The binder covers a patch of strands, adjoining loops and a short piece of helix on a DUF7683 domain-containing protein from Gammaproteobacteria. This surface mixes nonpolar and aromatic side chains with acidic ones.

Target sequence: MSNAIDGIKRAVAGYSKFANESGTHNIEVDYELKPIKLSLLQEWFDVDPEDEDVAARYLINSIEINEEQAKALQPYVIDGVIDLDKYDFRLECYTDE

Starting nanobody (VHH): QVQLVESGGGLVQAGGSLTLSCVASGRRYGYKIMGWFRQAPGKEREFVAAILWIINRTNYADSVKGRFTISRDDAKNTVYLQMNSLKPEETAVYYCAAGRDFPKNLDDIQFHYWGQGTQVTVSS

Predicted starting complex, target first:
């Protein structure tokens, strides 16, 4: 059963592997994703589709991407290559309307 | 890094209206919540209102329910606080705040970024 939150869009962000002077990691690349079925994201990130935690169920918060997840996500990247040797990638969620 | 810039503060007569604005900079996914706090002289900073970015849910302090409305404009990365029927005791510095993470418990919202504040003065 589909139960989408309206207006969710997704990106993968590549963070520098090295902290800046303030102790945070700069975002070096930002790749927009084509639409992905929620059920596929839940499968790839091992998310319980009935989790009471809305943030977990819909993958709302920033989530680290491993090698297998990068391979699964790559076909959905509009323009860019998820290169885990170069950056630490995270799945991001936003709205733009 | 999310930076917040408030505007719209000023002097208003009791019973009047005022709209505050807060523009967020940085990546759209850098925050999931925006809200407003206020601090009157000699008092602790208190929660006023919050809006969850993804699910468009609003929370209000009991003292402002029905008079204040929080809203957002995603295209402008802006949150608004419409304040109606203002009372003199609502004179305070109003602070915009943003939370990095969507909360697990919707009654327990955490804020990580703060604006400089904008003064609201409600005259008798």
């Amino acid at each position: 059963m589909s139960n989408a939150i309206d207006g969710i869009k997704r990106a993968v962000a590549g963070y520098s592997k090295f902290a800046n002077e303030s102790g945070t990691h700069n975002i070096e690349v930002d790749y927009e994703l084509k639409p992905i079925k929620l059920s596929l994201l839940q499968e790839w990130f091992d998310v319980d589709p009935e989790d009471e935690d809305v943030a977990a169920r819909y993958l709302i918060n920033s989530i680290e991407i491993n090698e297998e997840q990068a391979k699964a996500l790559q076909p959905y990247v509009i323009d860019g290559v998820i290169d885990l040797d170069k950056y630490d990638f995270r799945l991001e969620c936003y709205t733009d309307e | 890094q999310v930076q917040l810039v408030e505007s719209g503060g000023g002097l208003v007569q009791a019973g009047g209206s005022l709209t505050l604005s807060c523009v967020a900079s940085g990546r759209r996914y850098g925050y999931k919540i925006m809200g407003w706090f206020r601090q009157a002289p000699g008092k602790e900073r208190e929660f006023v209102a919050a809006i969850l970015w993804i699910i468009n849910r609003t929370n209000y302090a009991d003292s402002v329910k029905g008079r204040f409305t929080i809203s957002r404009d995603d295209a402008k990365n802006t949150v608004y606080l419409q304040m109606n029927s203002l009372k003199p005791e609502e004179t305070a510095v109003y602070y915009c705040a943003a939370g990095r993470d969507f909360p697990k418990n919707l009654d327990d919202i955490q804020f990580h970024y703060w604006g400089q504040g904008t003064q609201v003065t409600v005259s008798s």

All structures and outcomes here are computed predictions, and none has been tested experimentally.

In the starting binder, CDR1 residues R27 and R28 form salt bridges with target D30 and D96, respectively, and Y29 lies across the strands. CDR2 residue I54 and CDR3 residue F102 both meet target I60. Each variant is built from, and compared with, the best design so far, called the template. Mutations always refer to the binder.

F102W, in CDR3, sharply decreases predicted affinity. The phenylalanine rests against target V54, A55 and I60, with a backbone hydrogen bond to N61, whereas the tryptophan variant cannot be placed reliably. The larger ring may fit this site poorly.

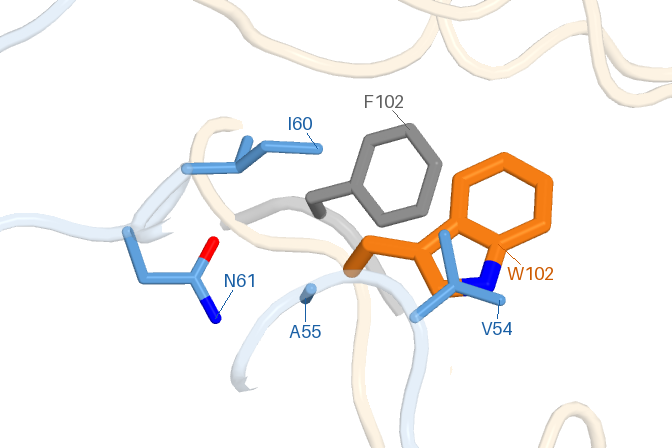
F102W beside target V54, A55, I60 and N61, with the old side chain gray, the new one orange and target residues blue. Throughout, dashed lines are the polar contacts of just the one model drawn; the text goes by what most predictions agree on, which may be fewer bonds.

W53R+F102W+K104G ranks lower than the template. Position 53 in CDR2 only grazes target T95 either way. W102 keeps the backbone bond to target N61 but lacks the phenylalanine's packing, and G104 gives up contact with target D53. Lost CDR3 packing is a plausible cause, and the starting design remains the template.

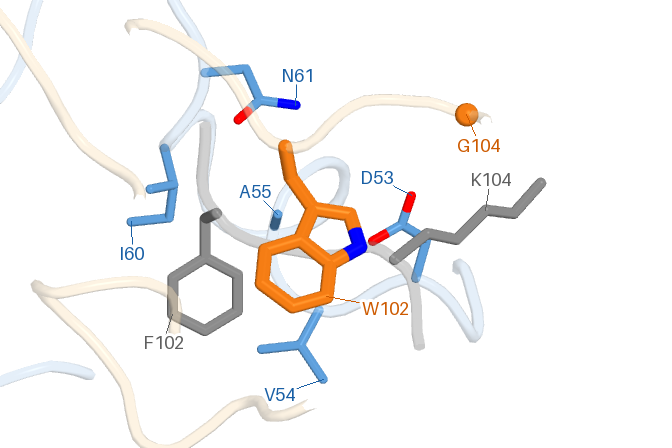
F102W and K104G with target D53, V54, A55, I60 and N61.

With G30L in CDR1, the modelled interface improves. Glycine has no lasting contact, while leucine reaches target I27, and binder R28 gains a hydrogen bond to the backbone of target T95. Covering a nonpolar side chain with another probably explains the gain. G30L enters the template.

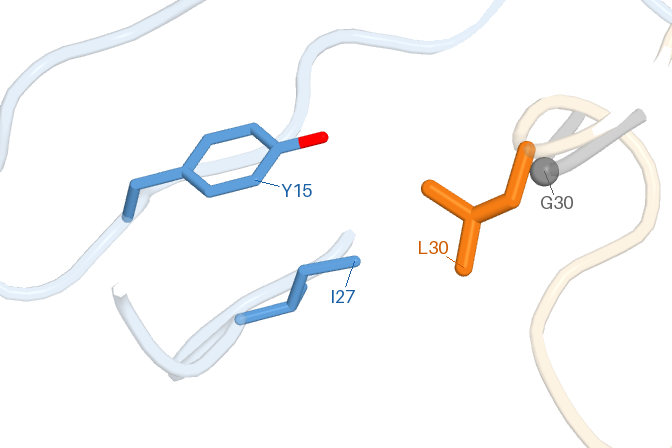
G30L near target Y15 and I27.

R27K+K104R leaves computed binding about level. K27 preserves the salt bridge to target D30 but no longer touches I27, while R104 adds a salt bridge to the existing contact with target D53. Both swaps conserve positive charge, and neither is kept.

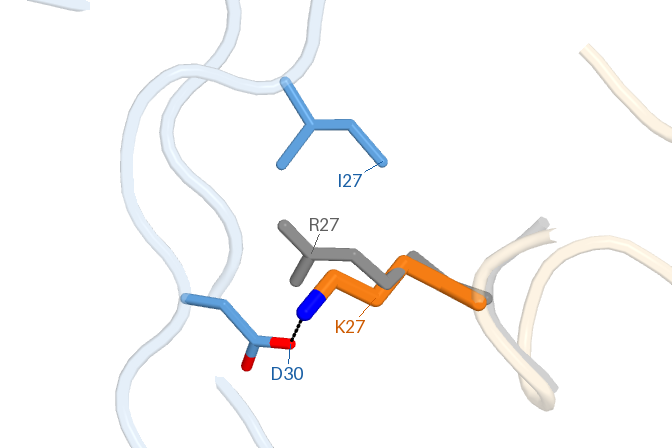
R27K beside target I27 and D30.

R27L+Y29I is far less likely to bind, by the model, and no dependable pose emerges. In the template, R27 pairs with target D30, and Y29 hydrogen-bonds to D30 while lying against target A13, I27, E92 and Y94. Isoleucine offers neither the broad ring nor the hydroxyl, a likely cost, though the mutations are not separated.

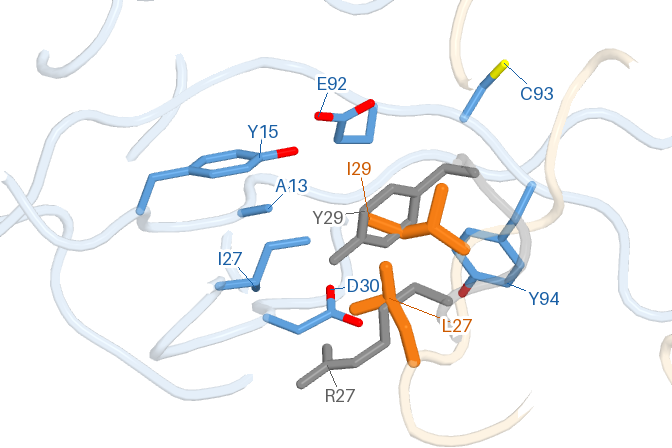
R27L and Y29I with target A13, I27, D30, E92 and Y94.

For I55L+F102Y+Q110E, predicted affinity increases. In CDR2, residue 55 moves from target I5 to I60. Y102 retains target A55, I60 and the backbone bond to N61 but leaves V54, and E110 in CDR3 makes no stable contact. Better nonpolar cover of I60 may help, although no single mutation can be credited. All three carry forward.

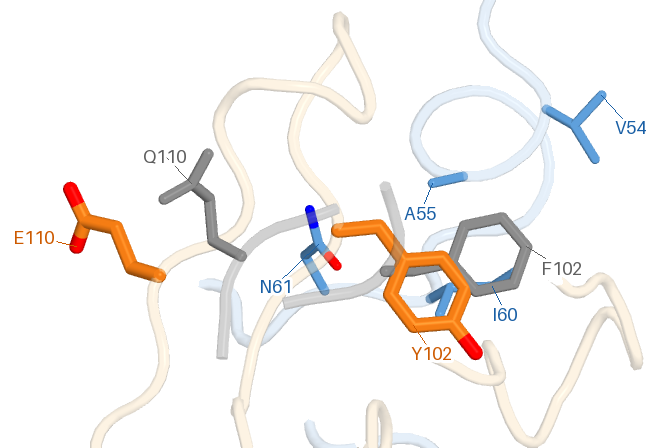
F102Y and Q110E with target V54, A55, I60 and N61.

I54F+D101L sends computed binding steeply down. Binder I54 nestles among target I5, I60, C93, Y94 and T95, but F54 holds none of them. In CDR3, D101 touches target N61 and hydrogen-bonds to the S62 backbone, whereas leucine merely brushes S62. The binder shifts, perhaps because a bulky ring and a lost polar anchor disturb both loops.

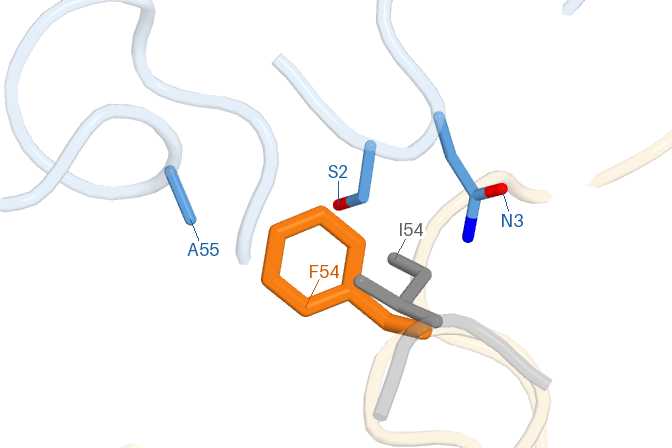
I54F near target S2, N3 and A55, with the old binder laid onto the new pose.

P103S, in CDR3, ranks lower. Neither residue engages the target steadily, but neighbouring Y102 loses its contact with target I60. Proline restricts the backbone, so it may hold the loop in a useful shape. A new salt bridge from binder K32 to target E92 does not make up the difference.

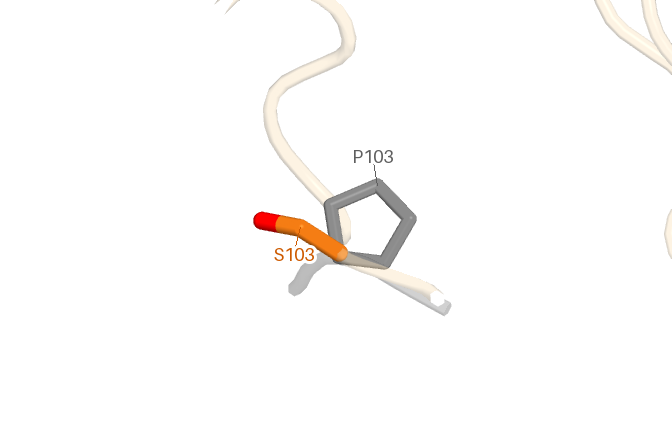
P103S, with no target residue close enough to be drawn.

With D101N, the modelled interface deteriorates markedly. Asparagine keeps the contacts with target N61 and S62, so these do not explain the drop. Elsewhere, binder I54 leaves target Y94 and binder Q1 leaves target I27, suggesting that removing the charge alters how the binder sits.

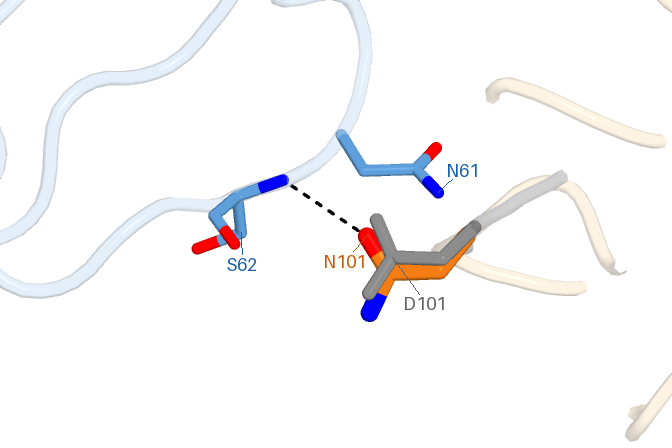
D101N beside target N61 and S62.

R27P+M34I, both in CDR1, makes computed binding go up. Proline gives up the salt bridge to target D30 and only skims I27, while residue 34 has no steady target contact before or after. The contacts do not account for the gain, which might come from loop shape or internal packing. Both mutations join the template.

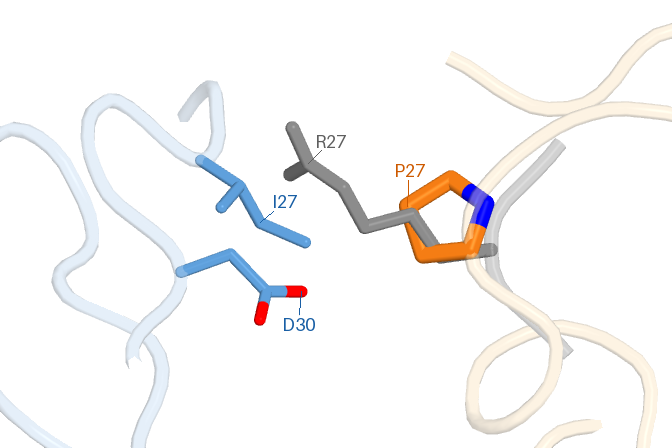
R27P beside target I27 and D30.

On this new template, D101N decreases predicted affinity. Its contacts with target N61 and S62 again persist, and binder R100 even gains hydrogen bonds to target Y15 and S62 and a salt bridge to E92. The aspartate's charge may help organize the loop next to the positive R100.

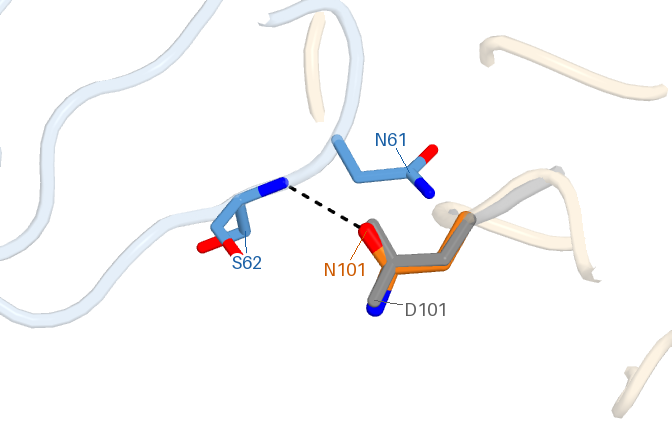
D101N with target N61 and S62.

D101N+Y102W ranks far lower. N101 retains the aspartate's contacts, and W102 keeps target A55 and the backbone bond to N61 but loses I60. Binder Y29 and I54 both come away from target Y94. Tryptophan seems to add to the cost of D101N, in line with its earlier results.

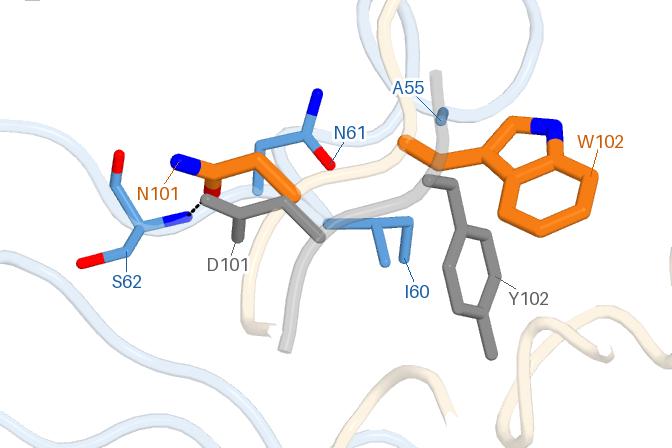
D101N and Y102W with target A55, I60, N61 and S62.

By the model, Y29D+L30I+L55G is much less likely to bind, and its placement is uncertain. Aspartate replaces the ring with a negative charge near where target D30 and E92 lay. Glycine removes the side chain covering target I5 and I60, and isoleucine reshapes the one that met I27. Repulsion and lost packing could both contribute.

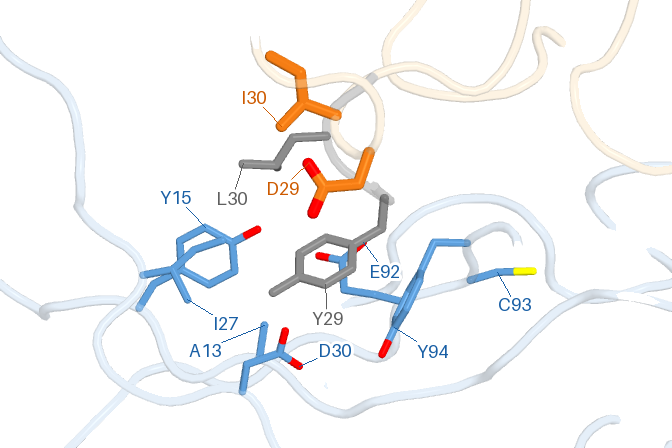
Y29D and L30I with target A13, I27, D30, E92 and Y94.

Under Y29F+D101N+Y102D, the modelled interface deteriorates severely. F29 keeps most of the ring's packing but loses target Y94 and, lacking a hydroxyl, the hydrogen bond to D30. N101 holds its contacts, while D102 retains only the backbone bond to target N61. With D101N already unfavorable alone, the hydroxyl's share is unclear.

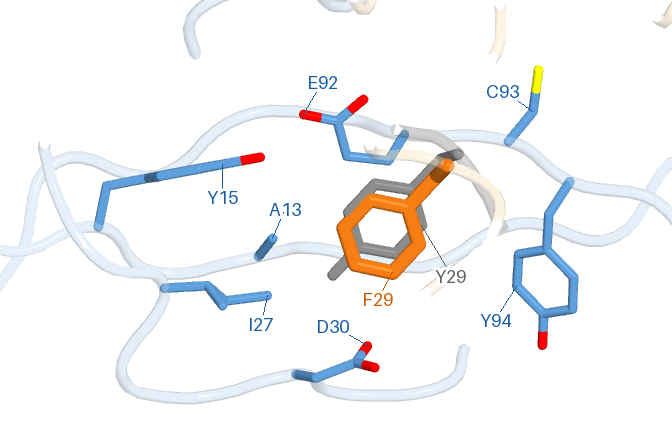
Y29F among target A13, I27, D30, E92 and Y94.

L55I+D101N+Y102N brings a large decrease in predicted affinity. I55 trades target I60 for V54, N102 also loses I60, and N101 keeps the same partners. Binder R28, Y29 and I54 all separate from target Y94. Thinner cover of I60 and Y94 probably compounds the loss of charge at 101.

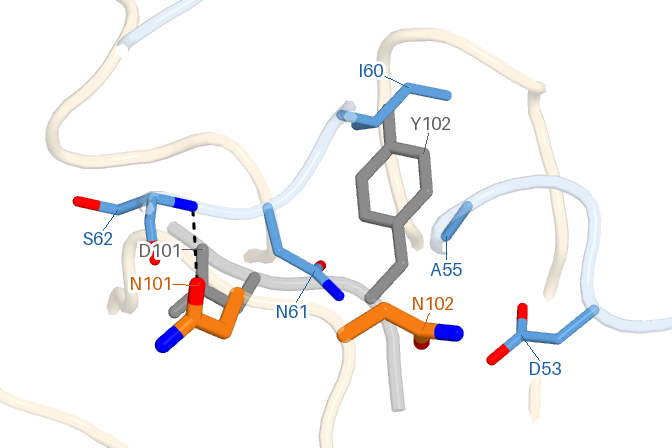
D101N and Y102N with target D53, A55, I60, N61 and S62.

With L55Y+D101E, computed binding goes down sharply. Y55 exchanges target I5 and I60 for V54 and a hydrogen bond to the A55 backbone. Glutamate keeps the charge but loses the bond to target S62, so length may matter at 101 too. Binder I54 also parts from target C93 and Y94.

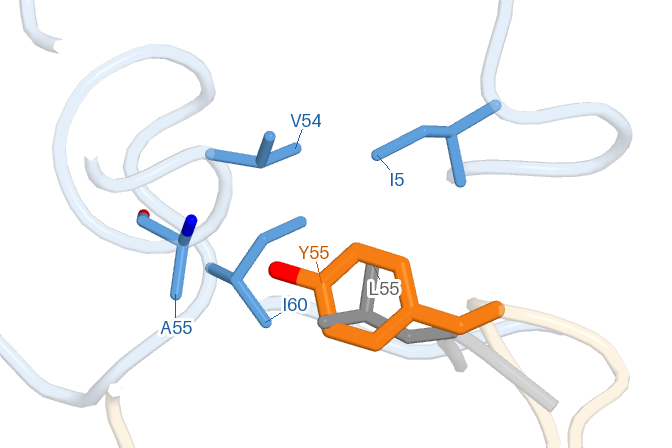
L55Y with target I5, V54, A55 and I60.

Y29H+L55Y ranks much lower. Histidine still hydrogen-bonds to target D30, but its smaller ring misses A13 and Y94. Y55 keeps target I5 and reaches V54 and A55, bonding to the latter's backbone, yet again leaves I60. Hydrogen bonds apparently do not compensate for the lost packing.

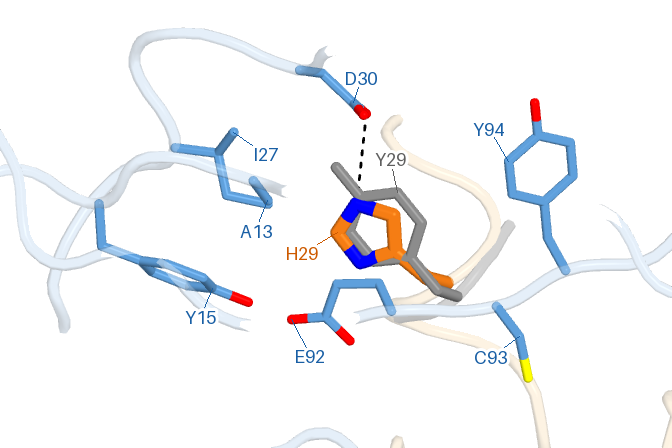
Y29H among target A13, I27, D30, E92 and Y94.

For K32Y+R100W, predicted affinity decreases greatly, and the model finds no convincing arrangement. In the template, K32 in CDR1 leans on target I60, and R100 in CDR3 touches target S62 close to the similarly charged R90. Removing that charge could ease repulsion, but the large aromatic replacements may not fit together here.

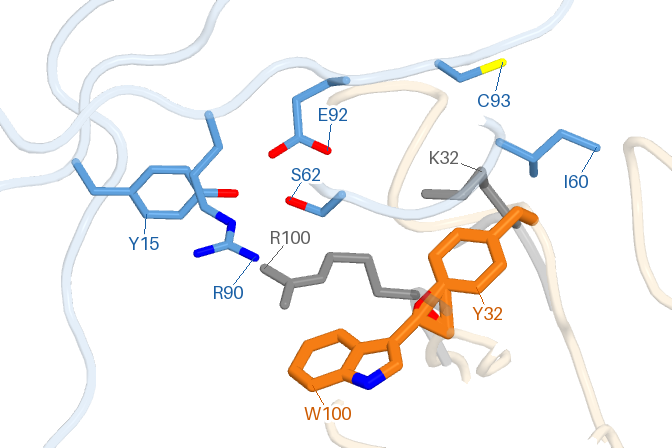
K32Y and R100W laid onto the earlier design's pose, with target Y15, I60, S62, R90, E92 and C93.

The best design overall is the template carrying R27P+G30L+M34I+I55L+F102Y+Q110E. It ranks far higher than the start, and its interface is predicted with confidence.

Final sequence: QVQLVESGGGLVQAGGSLTLSCVASGPRYLYKIIGWFRQAPGKEREFVAAILWILNRTNYADSVKGRFTISRDDAKNTVYLQMNSLKPEETAVYYCAAGRDYPKNLDDIEFHYWGQGTQVTVSS

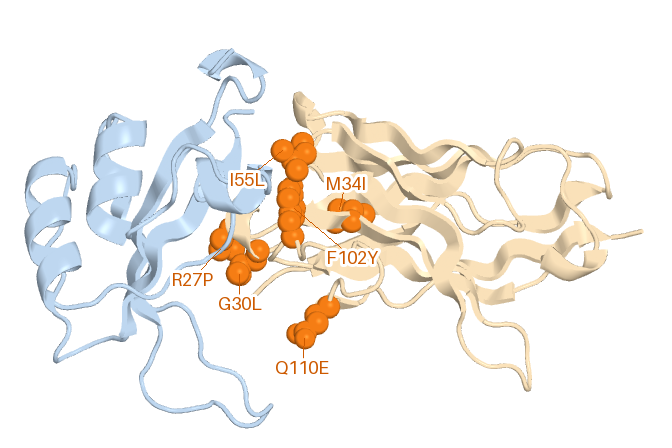
The final complex, with the target pale blue, the binder pale orange and side chains that differ from the start as orange spheres.

The predictions favor a binder that covers target I27, I60 and Y94 with well-fitted nonpolar surfaces. In CDR1, this means tyrosine at 29, spanning the strands and bonding to target D30, and leucine at 30 against target I27, the only gain traced to a single mutation. In CDR2, the aliphatic I54 and L55 suit the area around target I60. In CDR3, the preference is for aspartate at 101 by the target S62 backbone, tyrosine or phenylalanine at 102 over target A55 and I60, and proline at 103.

The predictions disfavor asparagine at 101, tryptophan at 102 and serine at 103. On weaker evidence from combined mutations, they also argue against replacing Y29, placing small polar residues at 102, or introducing aromatic rings at 32, 54, 55 or 100. Salt bridges are a poor guide on this surface: the one from binder position 27 can be given up, and new ones to target E92 do not rescue the variants in which they appear.